Side-chain swaps in a minibinder against TeaD

The target is TeaD, a TRAP-T-associated universal stress protein from Betaproteobacteria. The site is a largely helical surface bordered by loops, with a mix of nonpolar and polar side chains.

Target sequence: MKILLPFDGSPLALEAVKWVIRLCGEGLSTSVVLANVQEHASLYELVVAHDPLVIEQVSAAAGAHTLQAAQTLLQEAGLAYESEVATGDPAHTLVDILENYGCDLVVMGASGASVLRSAFLGSVANELLHAAAVPVMIVKAAPQSQPDVVE

Starting binder, 79 residues: SKREKMDKVAEEAREKHAKILEEALKNGGEKEFKEAIKEFRKAVKEMRKLVENEEDRLAVIDFIGEMIAGYNQVKAMLQ

Predicted structure:
């Protein structure tokens, strides 16, 4: 089995990594494709040069820095993984990576944030659920360990 | 040396950038993101003046990548 793990550095993406590690600890035999997609729009906001080679190098460096926390967790857990940094539209690019690596399952965070009182499915997760030809496991925010303190 | 000066500029910029983005998390902060971008660009401009070789140039590229990763992480947390 090969699992696609999209990772954008958010807390929910990190929880998705931890869930895959837990499943392997319970007997799942898998390798991981750890994928980060750099969006052109975010690069435009922060890139100080418009040279295509510099933009490519900056994109690769940004992805590498983003993936470090997930790579550390996977390495410490002893899971086999490959890393992929690409640039483009997140949902379309993740479908391409899914197909190119032949992944059997996607495990990803529901969104980057719980904006309101109810869980919200982010646009990338929603698009991937519609576009992927394999099962998608959505990892939701765990309830905080701090209960509502009414007293 | 110029490289030591470059590294100091980068470290000061990391500290400023992190503080501005922490304020963005508190405030929901479009204004704080614009401020962070301004400080980031200023730091990159200063670092580029100090580049003497390919190793220095790659260090600037890596610094840019690091700041982008941090910015995107905070932006994702606010969405």
């Amino acid at each position: 089995m090969k699992i696609l793990l999209p990772f954008d550095g958010s807390p929910l993406a990190l929880e998705a990594v931890k869930w895959v590690i837990r499943l392997c600890g319970e007997g799942l035999s898998t390798s991981v494709v750890l994928a980060n997609v750099q969006e052109h729009a975010s690069l435009y906001e922060l890139v100080v040069a418009h040279d295509p080679l510099v933009i490519e190098q900056v994109s690769a460096a940004a992805g590498a820095h983003t993936l470090q926390a997930a790579q550390t967790l996977l390495q410490e857990a002893g899971l086999a993984y490959e890393s992929e940094v690409a640039t483009g539209d997140p949902a379309h690019t993740l479908v391409d990576i899914l197909e190119n690596y032949g992944c059997d399952l996607v495990v990803m965070g529901a969104s980057g944030a719980s904006v309101l009182r109810s869980a919200f499915l982010g646009s990338v997760a929603n698009e991937l659920l519609h576009a992927a030809a394999v099962p998608v496991m959505i990892v939701k925010a765990a309830p905080q360990s701090q209960p509502d303190v009414v007293e | 040396s110029k490289r030591e000066k470059m590294d100091k500029v980068a470290e000061e910029a990391r500290e400023k950038h992190a503080k501005i983005l922490e304020e963005a998390l508190k405030n929901g902060g479009e204004k704080e993101f614009k401020e962070a971008i301004k400080e980031f660009r200023k730091a990159v401009k200063e670092m580029r003046k100090l580049v003497e070789n390919e190793e220095d140039r790659l260090a600037v590229i890596d610094f840019i990548g690091e700041m982008i990763a941090g910015y995107n992480q905070v932006k994702a947390m606010l969405q």

All structures and binding effects described here are computed, not measured. Each mutant is built on the best design so far, called the template, and compared with it.

At the start, the binder's third helix supplies most of the interface. Its Ile61, Ile64 and Ile68 cover a patch that includes target Leu43, Leu46, Val58 and Ala62, while its Arg57 and Asp62 hydrogen-bond to target Gln57 and His65, respectively. The second helix leans on target Leu46 and Val48.

The L58Y and A69F mutant is predicted to keep roughly the template's affinity. Binder residue 58 only grazes target Gln57, whether leucine or tyrosine. Binder Phe69 rests on target His65 and Thr66 just as the alanine did, so the larger ring finds no new partner. Neither swap is kept.

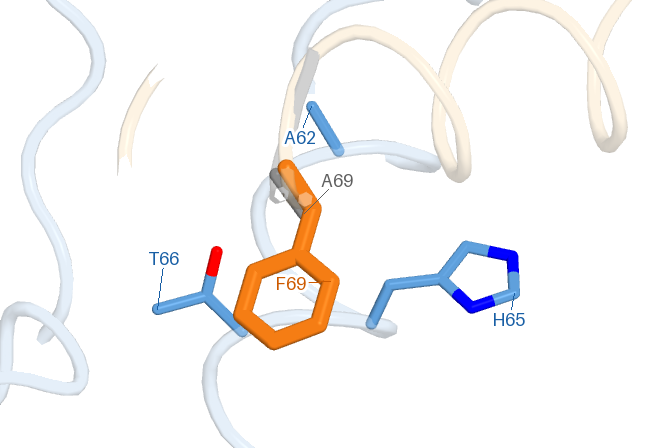
The A69F swap beside target Ala62, His65 and Thr66, with the old side chain gray, the new one orange and target residues blue. The close-ups each come from a single predicted structure, whose polar contacts are dashed; the description keeps to bonds found in a majority of the models.

For F33L with A76K, the prediction is a tighter binder. Binder residue 33 has no lasting target contact in either form. Binder Ala76 only brushed the target's loops, whereas Lys76 lies against target Asp8 and forms a salt bridge with it. That charge pair is the likelier source of the gain, although the swaps are not tested separately. This mutant becomes the template.

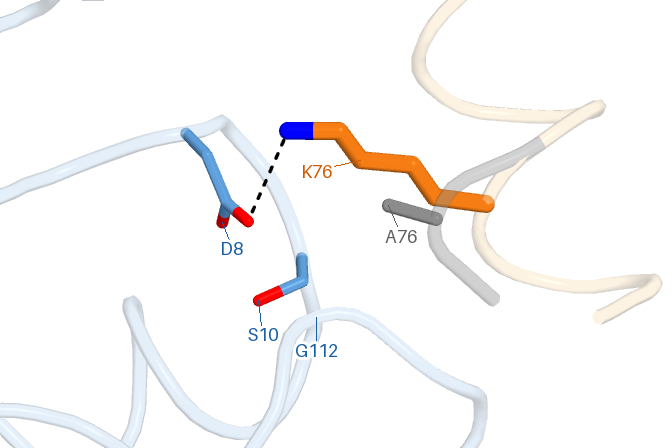
The A76K swap with target Asp8, Ser10 and Gly112.

Should H17V and I68D be adopted, the target is expected to be held far more weakly. Binder residue 17 loses only a faint touch on target Tyr44. Binder Asp68 still lies against target Tyr44 and Ala62 and adds a hydrogen bond to the backbone of target Leu43. Taking a carboxylate out of water into such nonpolar surroundings probably costs more than that bond repays.

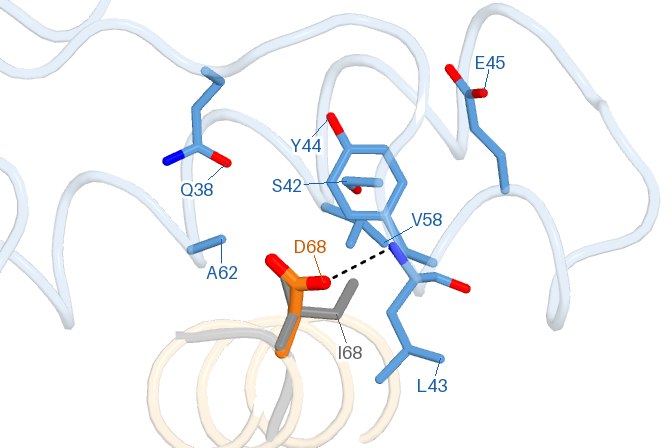
The I68D swap among target residues including Leu43, Tyr44 and Ala62.

When R57I and N72D are introduced, the modelled complex is much weaker. Binder Arg57 hydrogen-bonded to target Gln57, and isoleucine, short and nonpolar, loses the contact. Binder Asp72 brings a negative charge close to target Gln38 and Leu46 without bonding to either. Either change could be responsible.

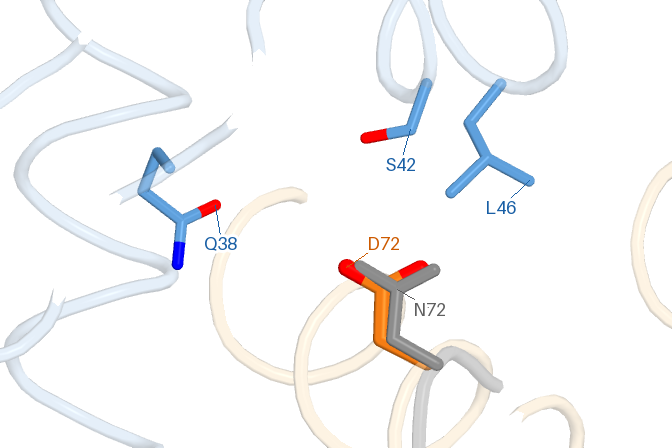
The N72D swap with target Gln38, Ser42 and Leu46.

The A69F and Q79M mutant is predicted to lose affinity. Binder Phe69 stays on target His65 but trades target Ala62 for Thr66, and binder residue 79 gives up a marginal contact with target Ala113. The binder also shifts on the site. Since A69F was tolerated with another partner on the earlier template, the ring cannot simply be blamed.

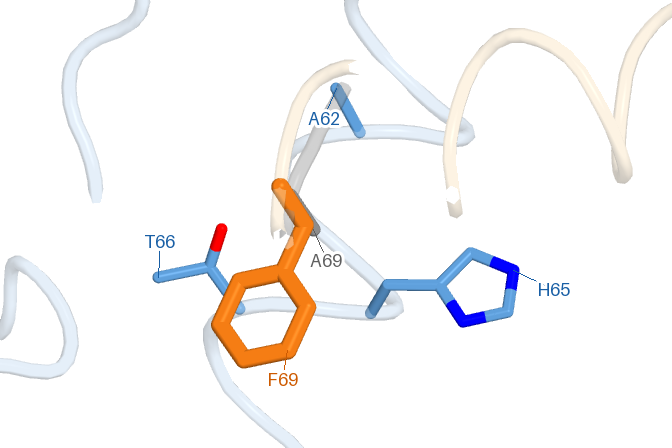
The A69F swap with target Ala62, His65 and Thr66.

With I61S and Q73Y, the computed outcome is a far looser binder. Binder Ile61 sat against target Gln57 and Val58; serine hydrogen-bonds to the glutamine but leaves the valine. Binder Tyr73 rests on target Gly9, where Gln73 had bonded to the backbone. Lost nonpolar cover and a lost backbone bond are both plausible costs.

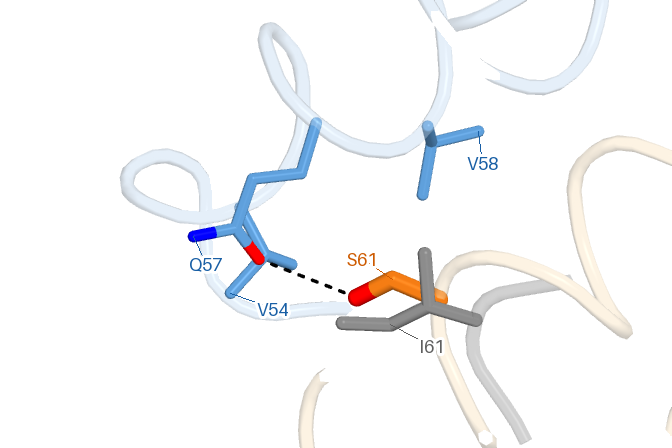
The I61S swap with target Val54, Gln57 and Val58.

Should R41F and I68W be adopted, the predicted hold on the target is much weaker. Binder residue 41 loses its charge and moves from target Val47 to Leu46. Binder Trp68 leaves target Tyr44 and spreads across target Ser42, Leu43, Leu46 and Ala62. Touching more surface need not mean fitting it better, and the indole may be too bulky here.

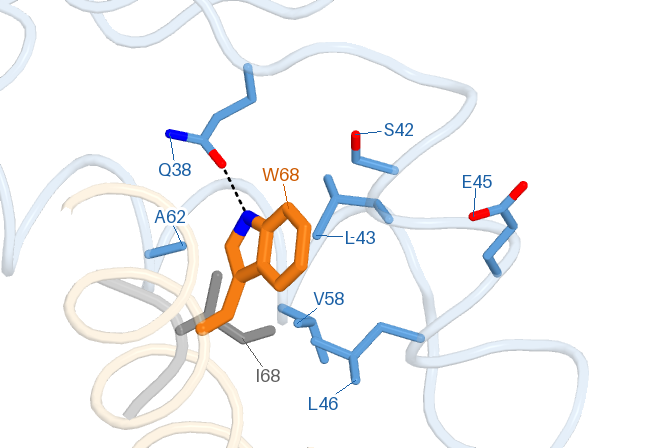
The I68W swap among target residues including Ser42, Leu43, Leu46 and Ala62.

When I61F and K76Y are introduced, the complex is predicted to be weaker. Binder Phe61 keeps the isoleucine's partners and also reaches target Val54. Binder Tyr76, however, only skims target Gly112, the salt bridge to target Asp8 is gone, and the binder settles differently. The extra aromatic contact apparently does not compensate.

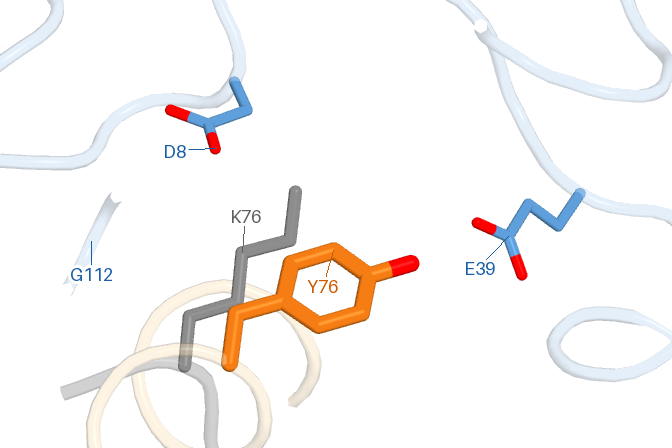
The K76Y swap with target Asp8, Glu39 and Gly112.

The E66D and Q73E mutant is expected to lose a great deal of affinity. Both swaps look conservative, and binder Asp66 still meets target His65. Binder Glu73, though, loses the hydrogen bond to the backbone of target Gly9, and the binder shifts. Glutamate lacks glutamine's hydrogen-bond donor, and its charge may be unwelcome near target Asp8.

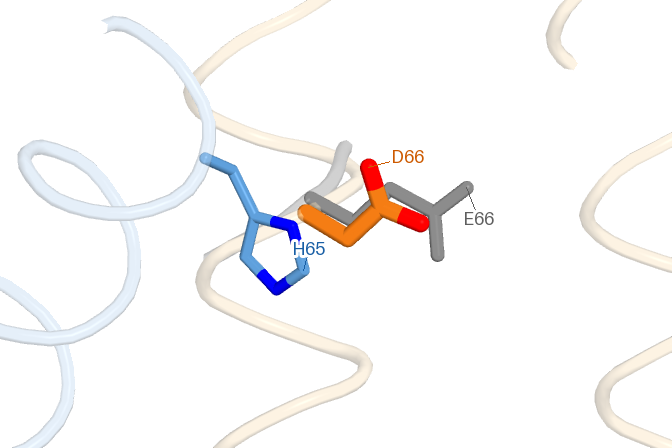
The E66D swap with target His65.

For D62N with K76T, the prediction is a much looser binder. Binder Asn62 keeps the hydrogen bond to target His65 but no longer nestles against it. Binder Thr76 contacts target Ala113 in place of Asp8. A short, neutral side chain cannot replace lysine's salt bridge, which probably contributes to the loss.

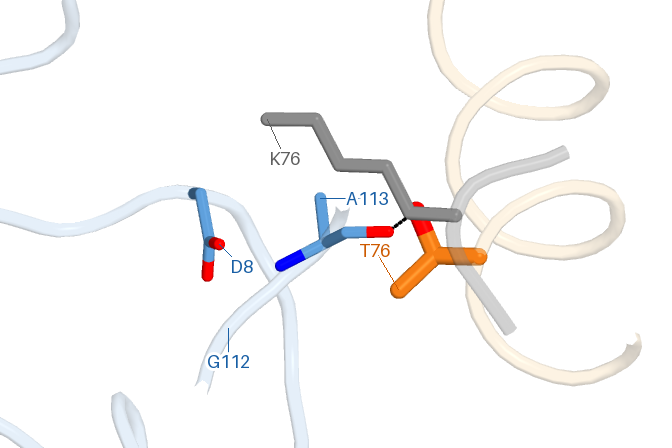
The K76T swap with target Asp8, Gly112 and Ala113.

Should I68L and Y71W be adopted, the target is expected to be held more weakly. Binder Leu68 keeps target Tyr44 but loses target Ala62, while binder residue 71 moves from target Tyr44 to Leu43. Both positions stay largely hydrophobic, which suggests that this patch is sensitive to shape as well.

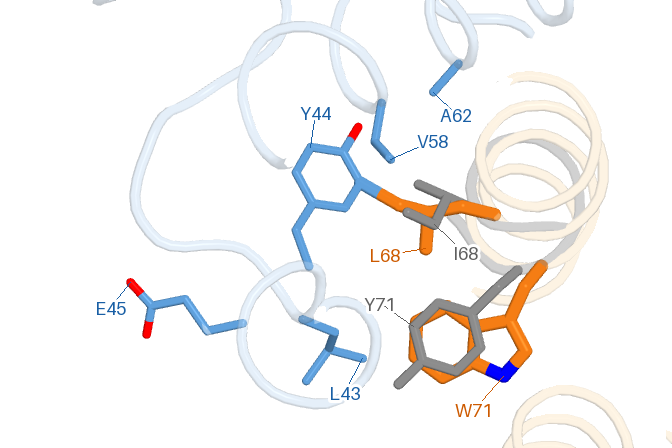
The I68L and Y71W swaps near target Leu43, Tyr44 and Ala62.

When R48L and K49E are introduced, the modelled complex is tighter. Neither binder position makes a lasting target contact before or after, so direct contacts do not explain the gain. Elsewhere on the second helix, binder Ile37 regains target Leu46, and binder Arg41 regains target Val48 and its hydrogen bond to the backbone of target Glu45, while some third-helix packing is lost. The swaps may act indirectly on how the helices sit. Both join F33L and A76K in the template.

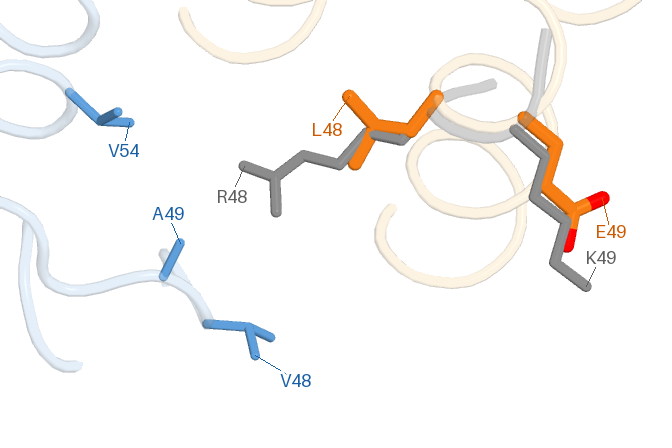
The R48L and K49E swaps with target Val48, Ala49 and Val54.

The I61L and K76Q mutant is predicted to lose much affinity. Binder Leu61 stays on target Gln57 but, with its different branching, misses target Val58. Binder Gln76 only brushes target Asp8 and Ser10. Glutamine is fairly long and polar but uncharged, so the result is consistent with lysine's charge mattering.

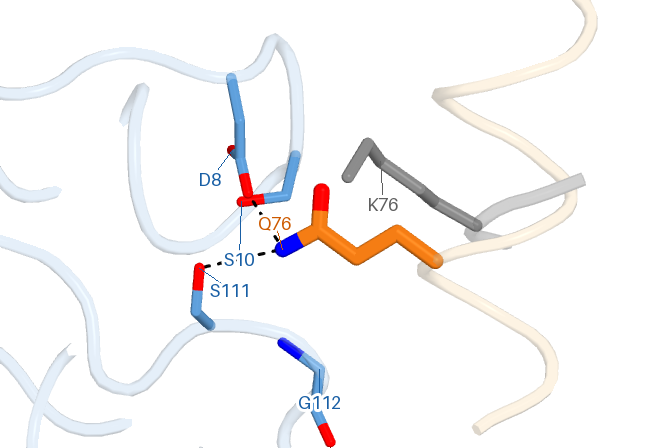
The K76Q swap with target Asp8, Ser10, Ser111 and Gly112.

With I68L and Q73Y, the computed outcome is a far looser binder. Binder Leu68 meets target Leu46 and Ala62, as isoleucine does in this template, and binder Tyr73 presses on target Gly9, which glutamine now only grazes. These contacts do not account for the drop, although each swap has already appeared in another losing pair.

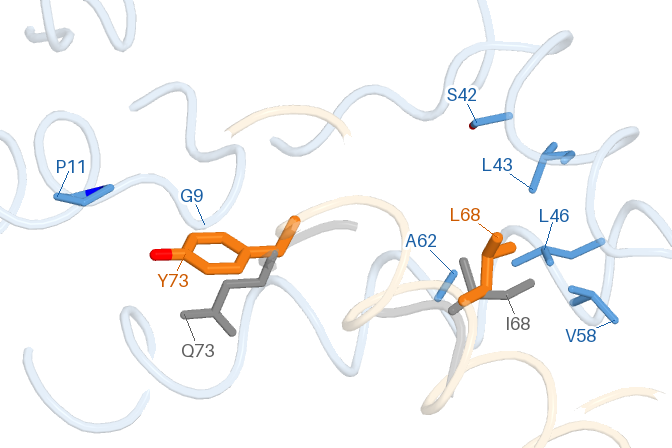
The I68L and Q73Y swaps among target residues including Gly9, Leu46 and Ala62.

Should E12K and N72Q be adopted, the target is predicted to be held more tightly. Binder residue 12 makes no stable target contact either way. Binder Asn72 hardly reached target Gln38 and Ser42, but Gln72, one methylene longer, hydrogen-bonds to both. Binder Lys76 also settles against target Ser10. The added reach is the likeliest explanation, though E12K may contribute. Both swaps enter the template.

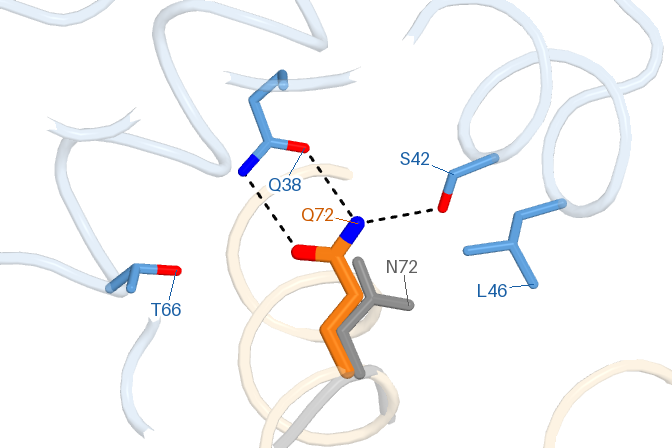
The N72Q swap with target Gln38, Ser42, Leu46 and Thr66.

When D62L and G65M are introduced, the predicted complex is far weaker. The binder can no longer be placed reliably, so only the old contacts offer clues. Leucine cannot make binder Asp62's hydrogen bond to target His65. Binder Gly65 lies close to target Val58, Ala61, Ala62 and His65, where a methionine may not fit. The template is unchanged.

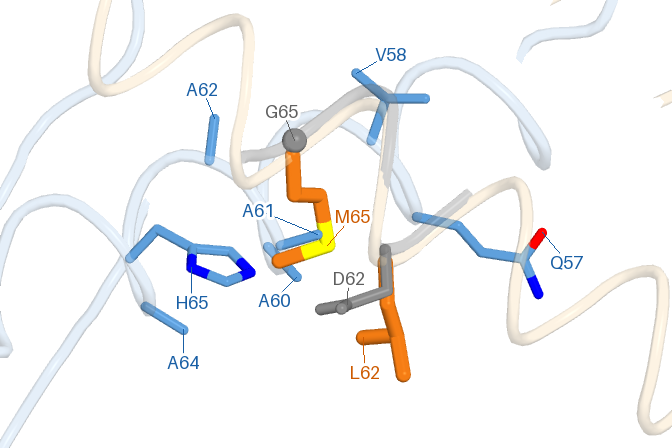
The G65M and D62L swaps, laid onto the template's pose, near target Val58, Ala61, Ala62 and His65.

The best design carries E12K, F33L, R48L, K49E, N72Q and A76K. It is predicted to bind far better than the starting binder, and its interface is modelled with confidence.

Final sequence: SKREKMDKVAEKAREKHAKILEEALKNGGEKELKEAIKEFRKAVKEMLELVENEEDRLAVIDFIGEMIAGYQQVKKMLQ

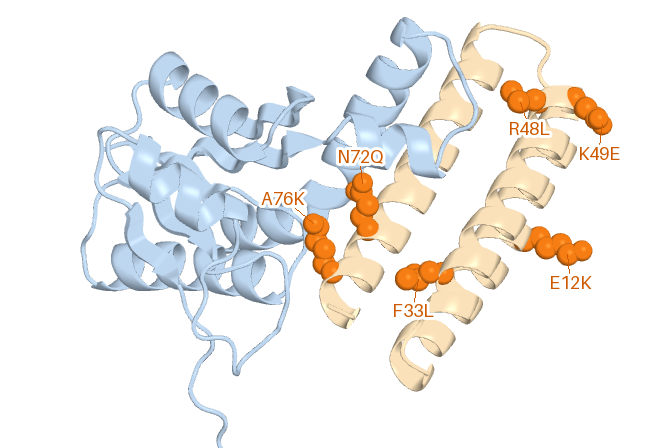
The whole final complex, with the target pale blue, the binder pale orange and the side chains that differ from the start as orange spheres.

Because every swap came paired, preferences at single positions remain inferences. The predictions favor a closely fitted nonpolar center: binder Ile61 and Ile64 on target Val58, binder Ile68 between target Leu46 and Ala62, and binder Ile37, Phe40 and Tyr71 around that same leucine. Binder Glu66 and Ala69 flank target His65, and binder Met77 covers target Pro11.

Around that center they favor polar side chains of matching length and charge. On the binder, these are Lys76 for the target's Asp8, Gln72 for its Gln38 and Ser42, Arg57 for its Gln57, Asp62 for its His65, and Arg41 for its backbone at Glu45 and Leu46. Binder Leu48 and Glu49 are favored together despite making no lasting target contact. The predictions argue against a neutral residue at binder position 76, a buried charge at 68, larger or differently branched replacements for the isoleucines at 61 and 68, serine at 61, tyrosine or glutamate at 73, and probably bulk at 65.